# Substitutions in a nanobody directed at a FeoA-like protein

The target was a ferrous iron transporter FeoA-like domain-containing protein.

Target sequence: MTAASLSYPLAMARTGEQVRIIGLAGGRSVDQRLTDFGLAIGSTVRVVHNPMTGPMIVAVHESRVSLGMGMAQKMTVEPLEK

Starting nanobody, numbered sequentially along the chain: EVQLLESGGGEVQPGGSLRLSCAASGFTISGTDISWYRQAPGKQREWVSVIGEGGNIMYAESVKGRFTISRDNAKNTLYLQMSSLRAEDTAVYYCVRFVFRPPRGYTSVDAYWGQGTLVTVKP

Predicted complex (target, then binder):
């Protein structure tokens, strides 16, 4: 499989994954809500818990943020390769 | 061997409809993360729609209300019904299966891509 940029919605990420936010759907209002959570394009987040059926919890530095599936679906991420 | 074979692409006028199919072999699509991606000329590949392994369905904002993802587990086939097509929907459409491996502090995911099927929406 090629290692070319692979992106997917944050809502798809599994518990324990680390991903980078690379894009947003939904325009400027979504950008403002990310800023309110302390998130931006380029931010790295760790998925603390994703039940797949409700809000997910991500960690940004030392803070944990609860994201509804609607917001998590609008955020496009890429995996962090080590 | 995992294989994904897309079909159903073609030329269509704006406002038109197409149905894409992805025949899967080497695995059972039920209970997997299976998706449609697209790549327009000169652009990066982008996700279009996903059925997660738990059955939840997601759409990119740019296609919500116009595209419908579905699967037929008996035929092991994924579908994308596209309607109200626009010029910006012109792209090669790919069927993609994701396999998330247990992580140890970073994401470990494999993606299995089909060869793609071209959709051209005439200006």
């Amino acid at each position: 499989m090629t290692a070319a940029s692979l992106s997917y919605p944050l809502a798809m990420a599994r518990t324990g994954e680390q991903v980078r936010i690379i894009g947003l759907a939904g325009g400027r209002s979504v950008d403002q809500r990310l800023t309110d959570f302390g998130l931006a394009i380029g931010s790295t987040v760790r998925v603390v818990h994703n039940p797949m059926t409700g809000p997910m919890i991500v960690a940004v530095h030392e803070s944990r943020v609860s994201l509804g599936m609607g917001m998590a679906q609008k955020m496009t991420v890429e995996p962090l390769e080590k | 061997e995992v294989q994904l074979l897309e079909s159903g692409g073609g030329e269509v006028q704006p406002g038109g409809s197409l149905r894409l199919s992805c025949a899967a072999s080497g695995f059972t699509i039920s209970g997997t993360d299976i998706s449609w991606y697209r790549q327009a000329p000169g652009k990066q590949r982008e996700w279009v729609s996903v059925i997660g392994e738990g059955g939840n369905i997601m759409y990119a904002e740019s296609v919500k209300g116009r595209f419908t993802i579905s699967r037929d587990n008996a035929k092991n086939t994924l579908y994308l019904q596209m309607s109200s097509l626009r010029a910006e929907d012109t792209a090669v459409y790919y069927c993609v299966r994701f396999v998330f491996r247990p992580p140890r502090g970073y994401t470990s995911v494999d993606a299995y891509w089909g060869q793609g099927t071209l959709v051209t929406v005439k200006p």

All structures and binding effects described here were computed, so experiments might show something different.

## 1. Asp33→Trp/Tyr106→Val

Asp33→Trp/Tyr106→Val left predicted affinity essentially unchanged, and the starting design remained the parent. In the binder's CDR1, Trp33 still touched target Met12 but exchanged a salt bridge with Arg14 for packing against Met52. In CDR3, residue 106 moved from target Lys82 to Gln18.

Elsewhere, binder Asn56 gained a hydrogen bond to the target Met52 backbone, and binder Met58 reached target Ala11. Binder Phe100 lost target Tyr8 and Glu17, and binder Gly105 lost its backbone hydrogen bond to target Gln18. These gains and losses may have cancelled.

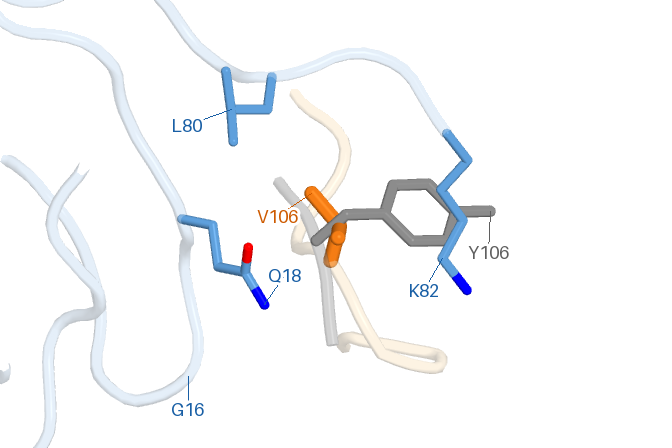
Tyr106→Val, with the old side chain in gray, the new one in orange, and target Gly16, Gln18, Leu80 and Lys82 in blue. These views use one predicted model apiece and draw its polar contacts as dashes; the text goes by what most predictions agree on, which may be fewer bonds.

## 2. Phe100→Tyr/Val109→Tyr

The Phe100→Tyr/Val109→Tyr variant scored far below the parent and could not be placed reliably on the target. Binder Phe100 had lain against target Tyr8, Met12, Arg14 and Glu17, and binder Val109 against target Leu6 and Pro79. Either the added hydroxyl at 100 or the much larger side chain at 109 could have disrupted this CDR3 packing.

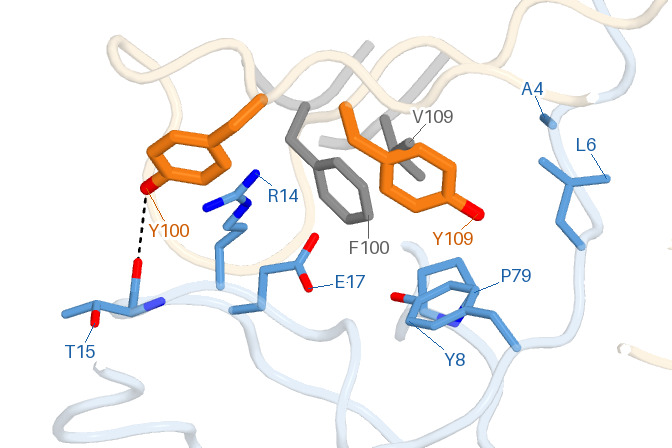
Phe100→Tyr/Val109→Tyr near target Leu6, Tyr8, Arg14, Glu17 and Pro79.

## 3. Ala111→Met

Ala111→Met was strongly disfavored by the calculation. The methyl group of binder Ala111 had rested on target Leu6, whereas methionine gave no dependable bound structure. Both side chains are hydrophobic, so a lack of room was the likelier problem.

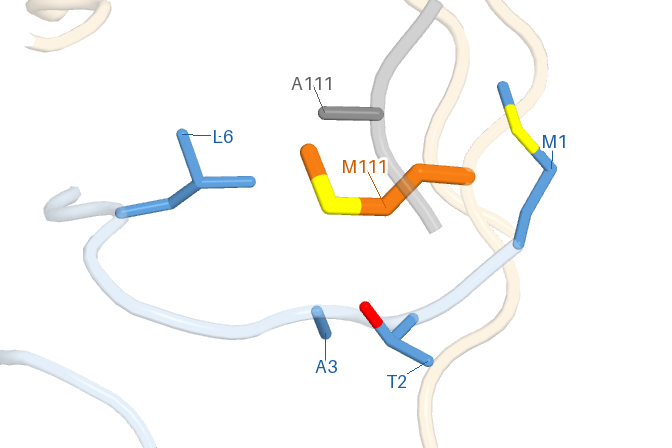
Ala111→Met beside target Met1, Thr2, Ala3 and Leu6.

## 4. Met58→Phe/Gly105→Pro

Predicted affinity increased with Met58→Phe/Gly105→Pro, and this variant became the parent. In the binder's CDR2, Phe58 retained target Pro9 and Gln73 and added Ala11 and Met69, while binder Asn56 gained a hydrogen bond to the target Met52 backbone.

Binder Pro105 lost the glycine's backbone hydrogen bond to target Gln18 and made no lasting contact. Binder Thr107 also lost its hydrogen bond to target Gln18 and its packing against Pro79. A broad aromatic ring on a largely nonpolar patch plausibly outweighed these losses, but proline may also have helped by stiffening CDR3, and the two effects were not separated.

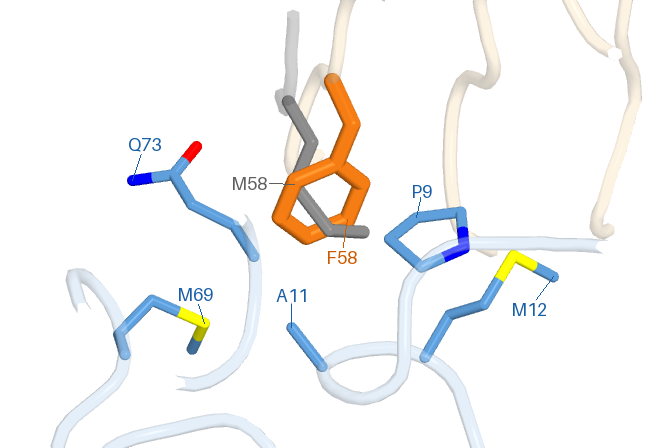
Met58→Phe among target Pro9, Ala11, Met12, Met69 and Gln73.

## 5. Asp33→Trp/Thr107→Glu

Asp33→Trp/Thr107→Glu sharply decreased predicted affinity, leaving the bound arrangement uncertain. Binder Thr107 had packed against target Gly16 and Glu17 and hydrogen-bonded to the backbones of Thr15 and Gly16. A glutamate there might have been repelled by target Glu17. Binder Trp33 also removed the charge that paired with target Arg14, although it had been tolerated in a different background in step 1.

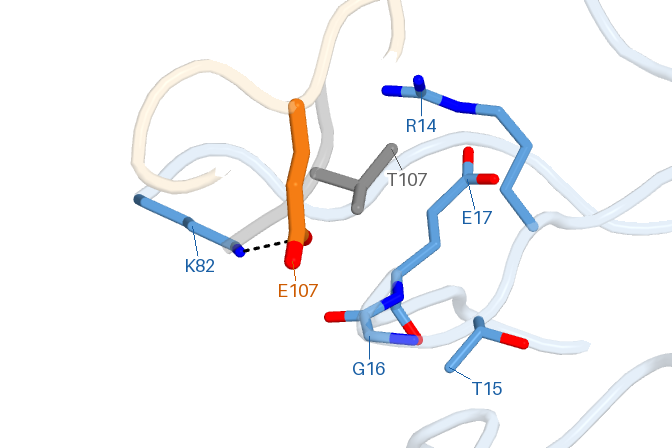
Thr107→Glu with target Arg14, Thr15, Gly16, Glu17 and Lys82.

## 6. Val109→Trp/Asp110→Glu

The calculation strongly disfavored Val109→Trp/Asp110→Glu and yielded no convincing complex. Binder Val109 had fitted against target Leu6 and Pro79, while binder Asp110 had no stable partner on the target. As in step 2, excess bulk at 109 was a plausible cause, although neither step isolated it.

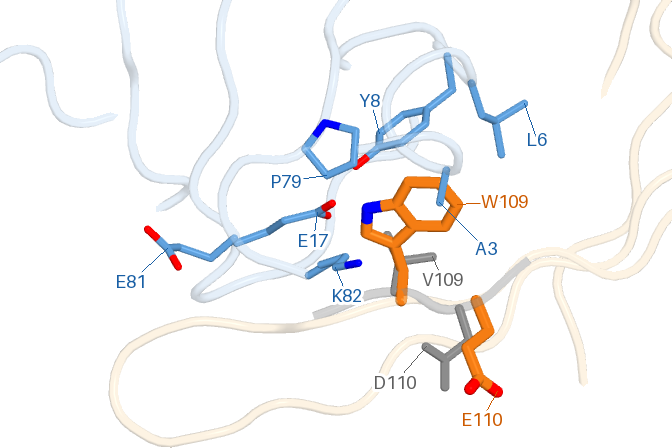
Val109→Trp/Asp110→Glu near target Leu6, Tyr8, Pro79, Glu81 and Lys82.

## 7. Val50→Leu

With Val50→Leu, the design scored far below the parent. Binder Val50 in CDR2 had contacted target Met12, and the leucine variant had no well-defined binding mode. Leucine is only one carbon larger but branches farther from the backbone, which suggested that this contact depended closely on shape.

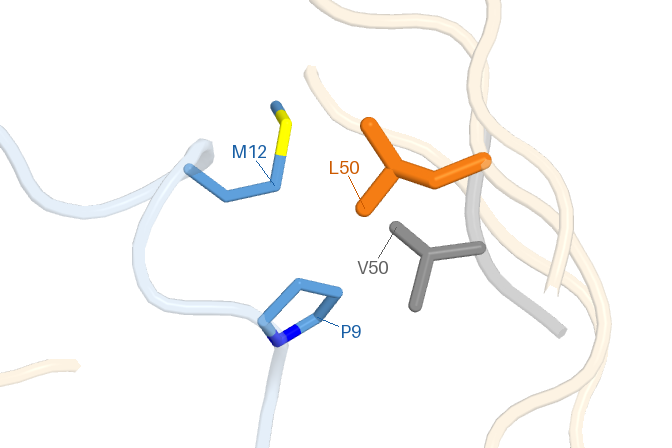
Val50→Leu next to target Pro9 and Met12.

## 8. Phe100→Tyr/Asp110→Tyr

A large decrease in predicted affinity followed Phe100→Tyr/Asp110→Tyr, and the complex could not be modelled with confidence. Binder Asp110 had made no persistent target contact, whereas binder Phe100 had been packed among target Tyr8, Met12, Arg14 and Glu17. Together with step 2, this hinted that a hydroxyl on that ring was poorly accommodated, though Tyr110 may have contributed.

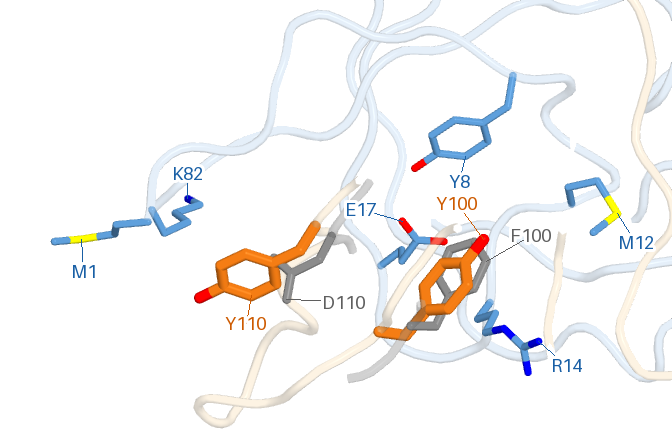
Phe100→Tyr/Asp110→Tyr with target Tyr8, Met12, Arg14, Glu17 and Lys82.

## 9. Asp33→Val

Asp33→Val scored far below the parent and gave no trustworthy bound structure. Binder Asp33 had touched target Met12 and paired with the positive charge of Arg14, which valine cannot do. That loss probably mattered, but it was tolerated in step 1, perhaps because the larger tryptophan offered compensating contacts.

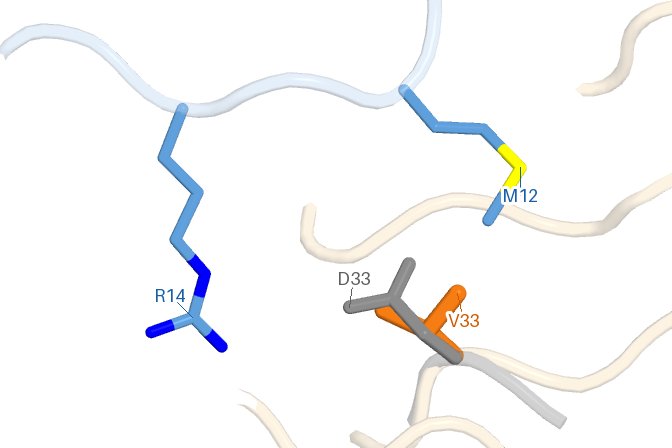
Asp33→Val beside target Met12 and Arg14.

## 10. Thr107→Val/Asp110→Gly

Thr107→Val/Asp110→Gly was favored by the calculation and was carried forward. Binder Val107 lost the hydrogen bond to target Thr15 but preserved the backbone pairing with Gly16 and the packing against Gly16 and Glu17. Binder Gly110 only grazed target Leu6, and target Tyr8 now contacted binder Val109 instead of Phe100.

These small shifts did not clearly explain the gain. Removing a hydroxyl and a charge may have lowered the cost of shedding water, or glycine may have relaxed the loop. Neither substitution could be credited alone.

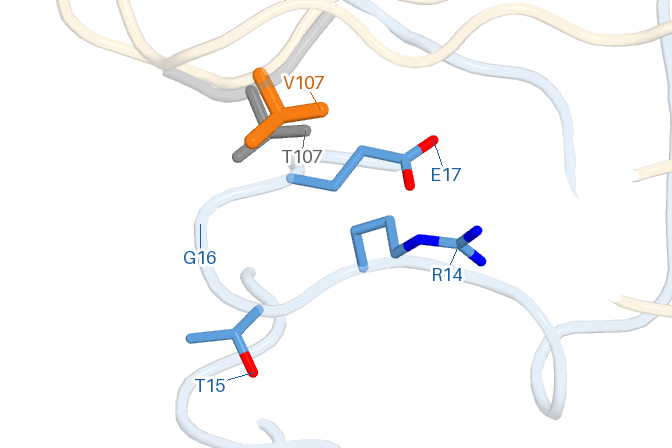
Thr107→Val alongside target Arg14, Thr15, Gly16 and Glu17.

## 11. Asp33→Phe/Phe58→Asp

Predicted affinity decreased steeply with Asp33→Phe/Phe58→Asp, and no reliable placement emerged. The binder lost the charge facing target Arg14, and a carboxylate replaced the ring that had covered target Pro9, Ala11, Met69 and Gln73. Either mismatch could have been responsible.

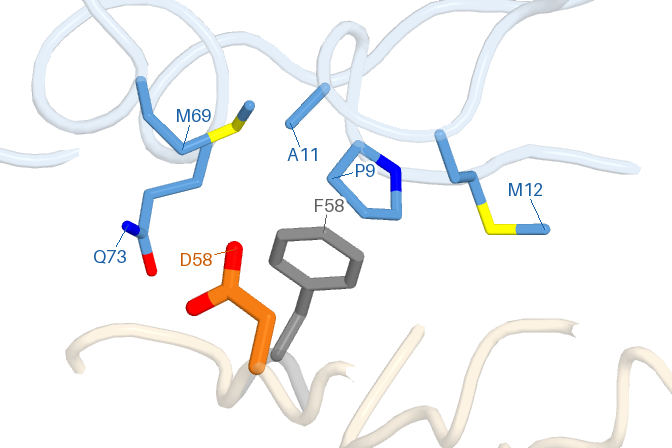
Phe58→Asp, with the variant overlaid on the parent's pose, near target Pro9, Ala11, Met69 and Gln73.

## 12. Asp33→Tyr

The Asp33→Tyr variant scored below the parent. Binder Tyr33 lay against target Met12 and Arg14 but formed no salt bridge, and binder Val109 lost contact with target Tyr8. Aromatic packing appeared to replace the charge pair only in part.

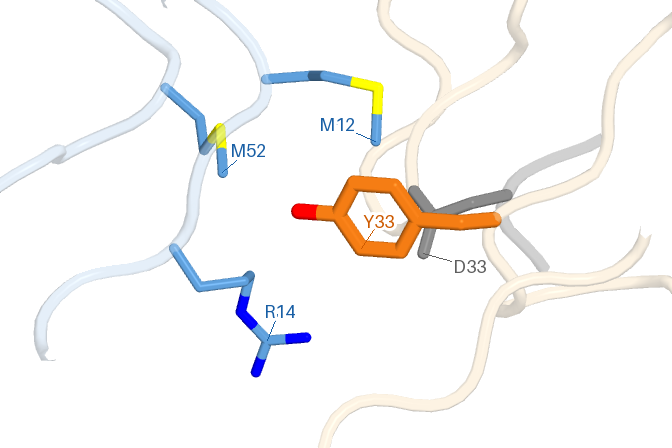
Asp33→Tyr with target Met12, Arg14 and Met52.

## 13. Phe58→Tyr/Ala111→Ile

Phe58→Tyr/Ala111→Ile was heavily disfavored by the calculation, and its binding geometry remained unresolved. Binder Tyr58 added a hydroxyl to the ring facing target Pro9, Ala11, Met69 and Gln73, while binder Ile111 added bulk beside target Leu6. Crowding at 111 would agree with step 3, so the effect of Tyr58 alone remained unknown.

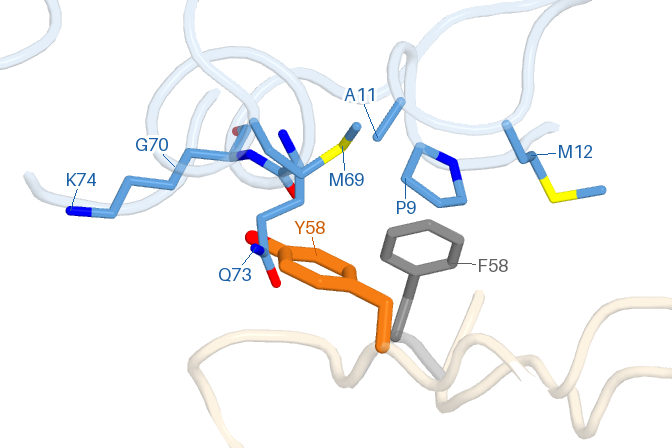
Phe58→Tyr, with the variant overlaid on the parent's pose, near target Pro9, Ala11, Met69, Gly70 and Gln73.

## 14. Phe98→Ile

Phe98→Ile scored far above the parent and replaced it. Binder Phe98 in CDR3 had pressed against target Leu6, Tyr8 and Met12, whereas Ile98 only brushed Leu6 and Met12. Meanwhile, binder Phe100 regained target Tyr8, and binder Val107 reached target Arg14.

The gain belonged to this single substitution, even though the new side chain made less contact itself. Removing the ring may have relieved crowding and allowed the rest of CDR3 to settle more closely onto the target.

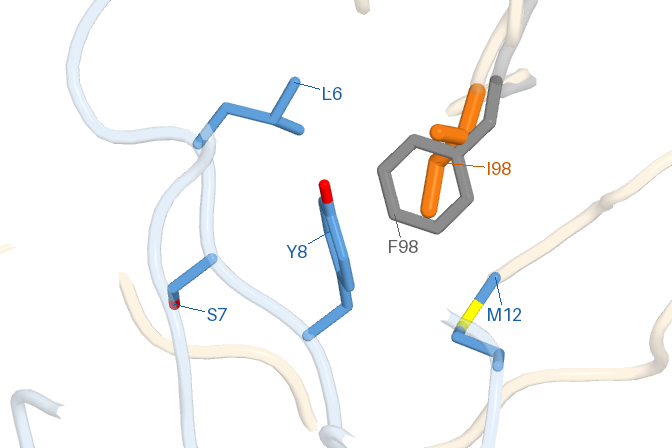
Phe98→Ile among target Leu6, Ser7, Tyr8 and Met12.

## 15. Ser108→Pro/Ala111→Ser

Ser108→Pro/Ala111→Ser decreased predicted affinity. Binder residue 108 left target Glu81 and Lys82 for Ala3, while binder Ser111 still touched target Leu6. Binder Val107 lost both target Arg14 and its backbone pairing with Gly16, and binder Phe58 lost target Pro9. Proline may have bent CDR3 out of register, although a polar serine against leucine could also have carried a cost.

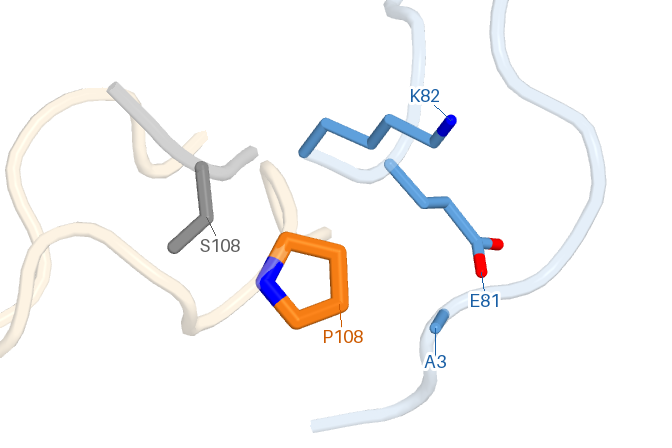
Ser108→Pro with target Ala3, Glu81 and Lys82.

## 16. Glu53→Asp

Glu53→Asp scored about level with the parent and was not retained. Both acids at this binder CDR2 position formed a salt bridge with target Arg14, suggesting that the pairing tolerated a small change in side-chain length.

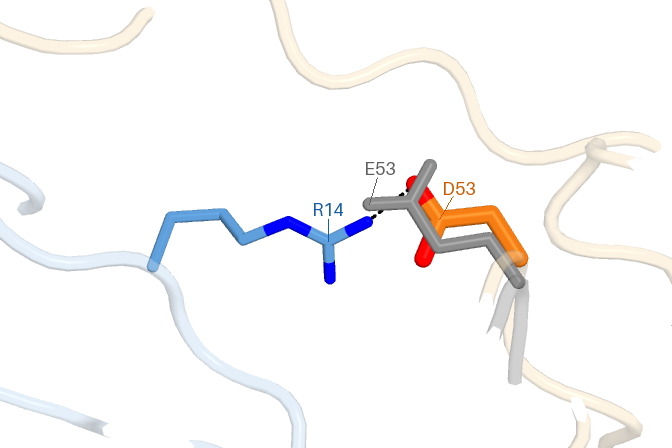
Glu53→Asp beside target Arg14.

## 17. Val99→Trp

The calculation disfavored Val99→Trp. Neither side chain at this binder CDR3 position consistently touched the target, so the contacts did not explain the result.

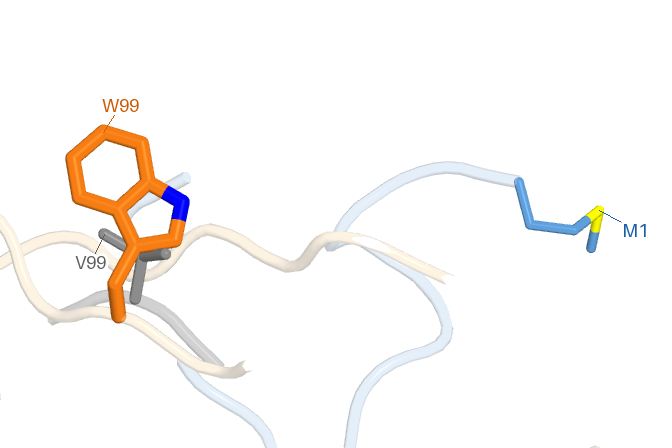
Val99→Trp with target Met1.

## The resulting design

The best design came from step 14 and carried Met58→Phe/Phe98→Ile/Gly105→Pro/Thr107→Val/Asp110→Gly. It scored far above the starting nanobody, and its interface was predicted with confidence.

Final sequence: EVQLLESGGGEVQPGGSLRLSCAASGFTISGTDISWYRQAPGKQREWVSVIGEGGNIFYAESVKGRFTISRDNAKNTLYLQMSSLRAEDTAVYYCVRIVFRPPRPYVSVGAYWGQGTLVTVKP

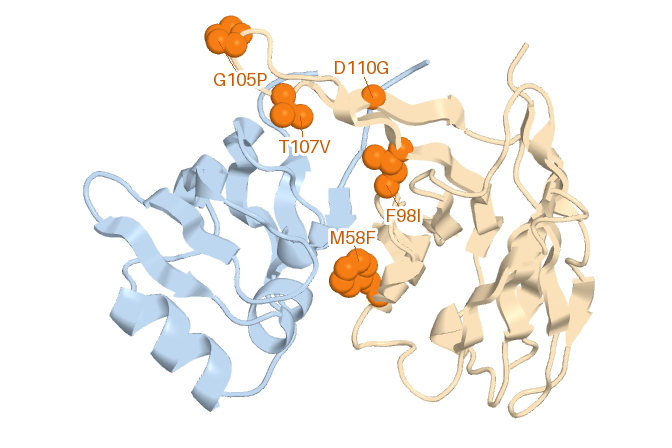
The whole final complex, with the target in pale blue, the binder in pale orange and the side chains that differ from the start as orange spheres.

## What the predictions favored

The predictions favored closely fitted hydrophobic side chains over the target stretch from Leu6 to Met12. On the binder, these were phenylalanine at 58 and 100, valine at 50 and 109, and alanine at 111, with isoleucine preferred to phenylalanine at 98. Framework Tyr37 and Trp47 contacted the same stretch but were never varied.

Around this core, the best design paired target Arg14 with acids at binder positions 33 and 53, and either acid served at 53. Binder Val107 and Val109 held CDR3 through backbone hydrogen bonds to target Gly16 and Glu81, respectively. Binder Phe58 with Pro105, and Val107 with Gly110, were supported only as pairs.

Single substitutions argued against leucine at binder position 50, methionine at 111, tryptophan at 99, and valine or tyrosine at 33. Paired substitutions cautioned, less directly, against large aromatics at 109, tyrosine at 100, proline at 108 and acids at 58 or 107. Overall, the predictions favored preserving the charge pairs and avoiding extra bulk where CDR3 already fitted the target.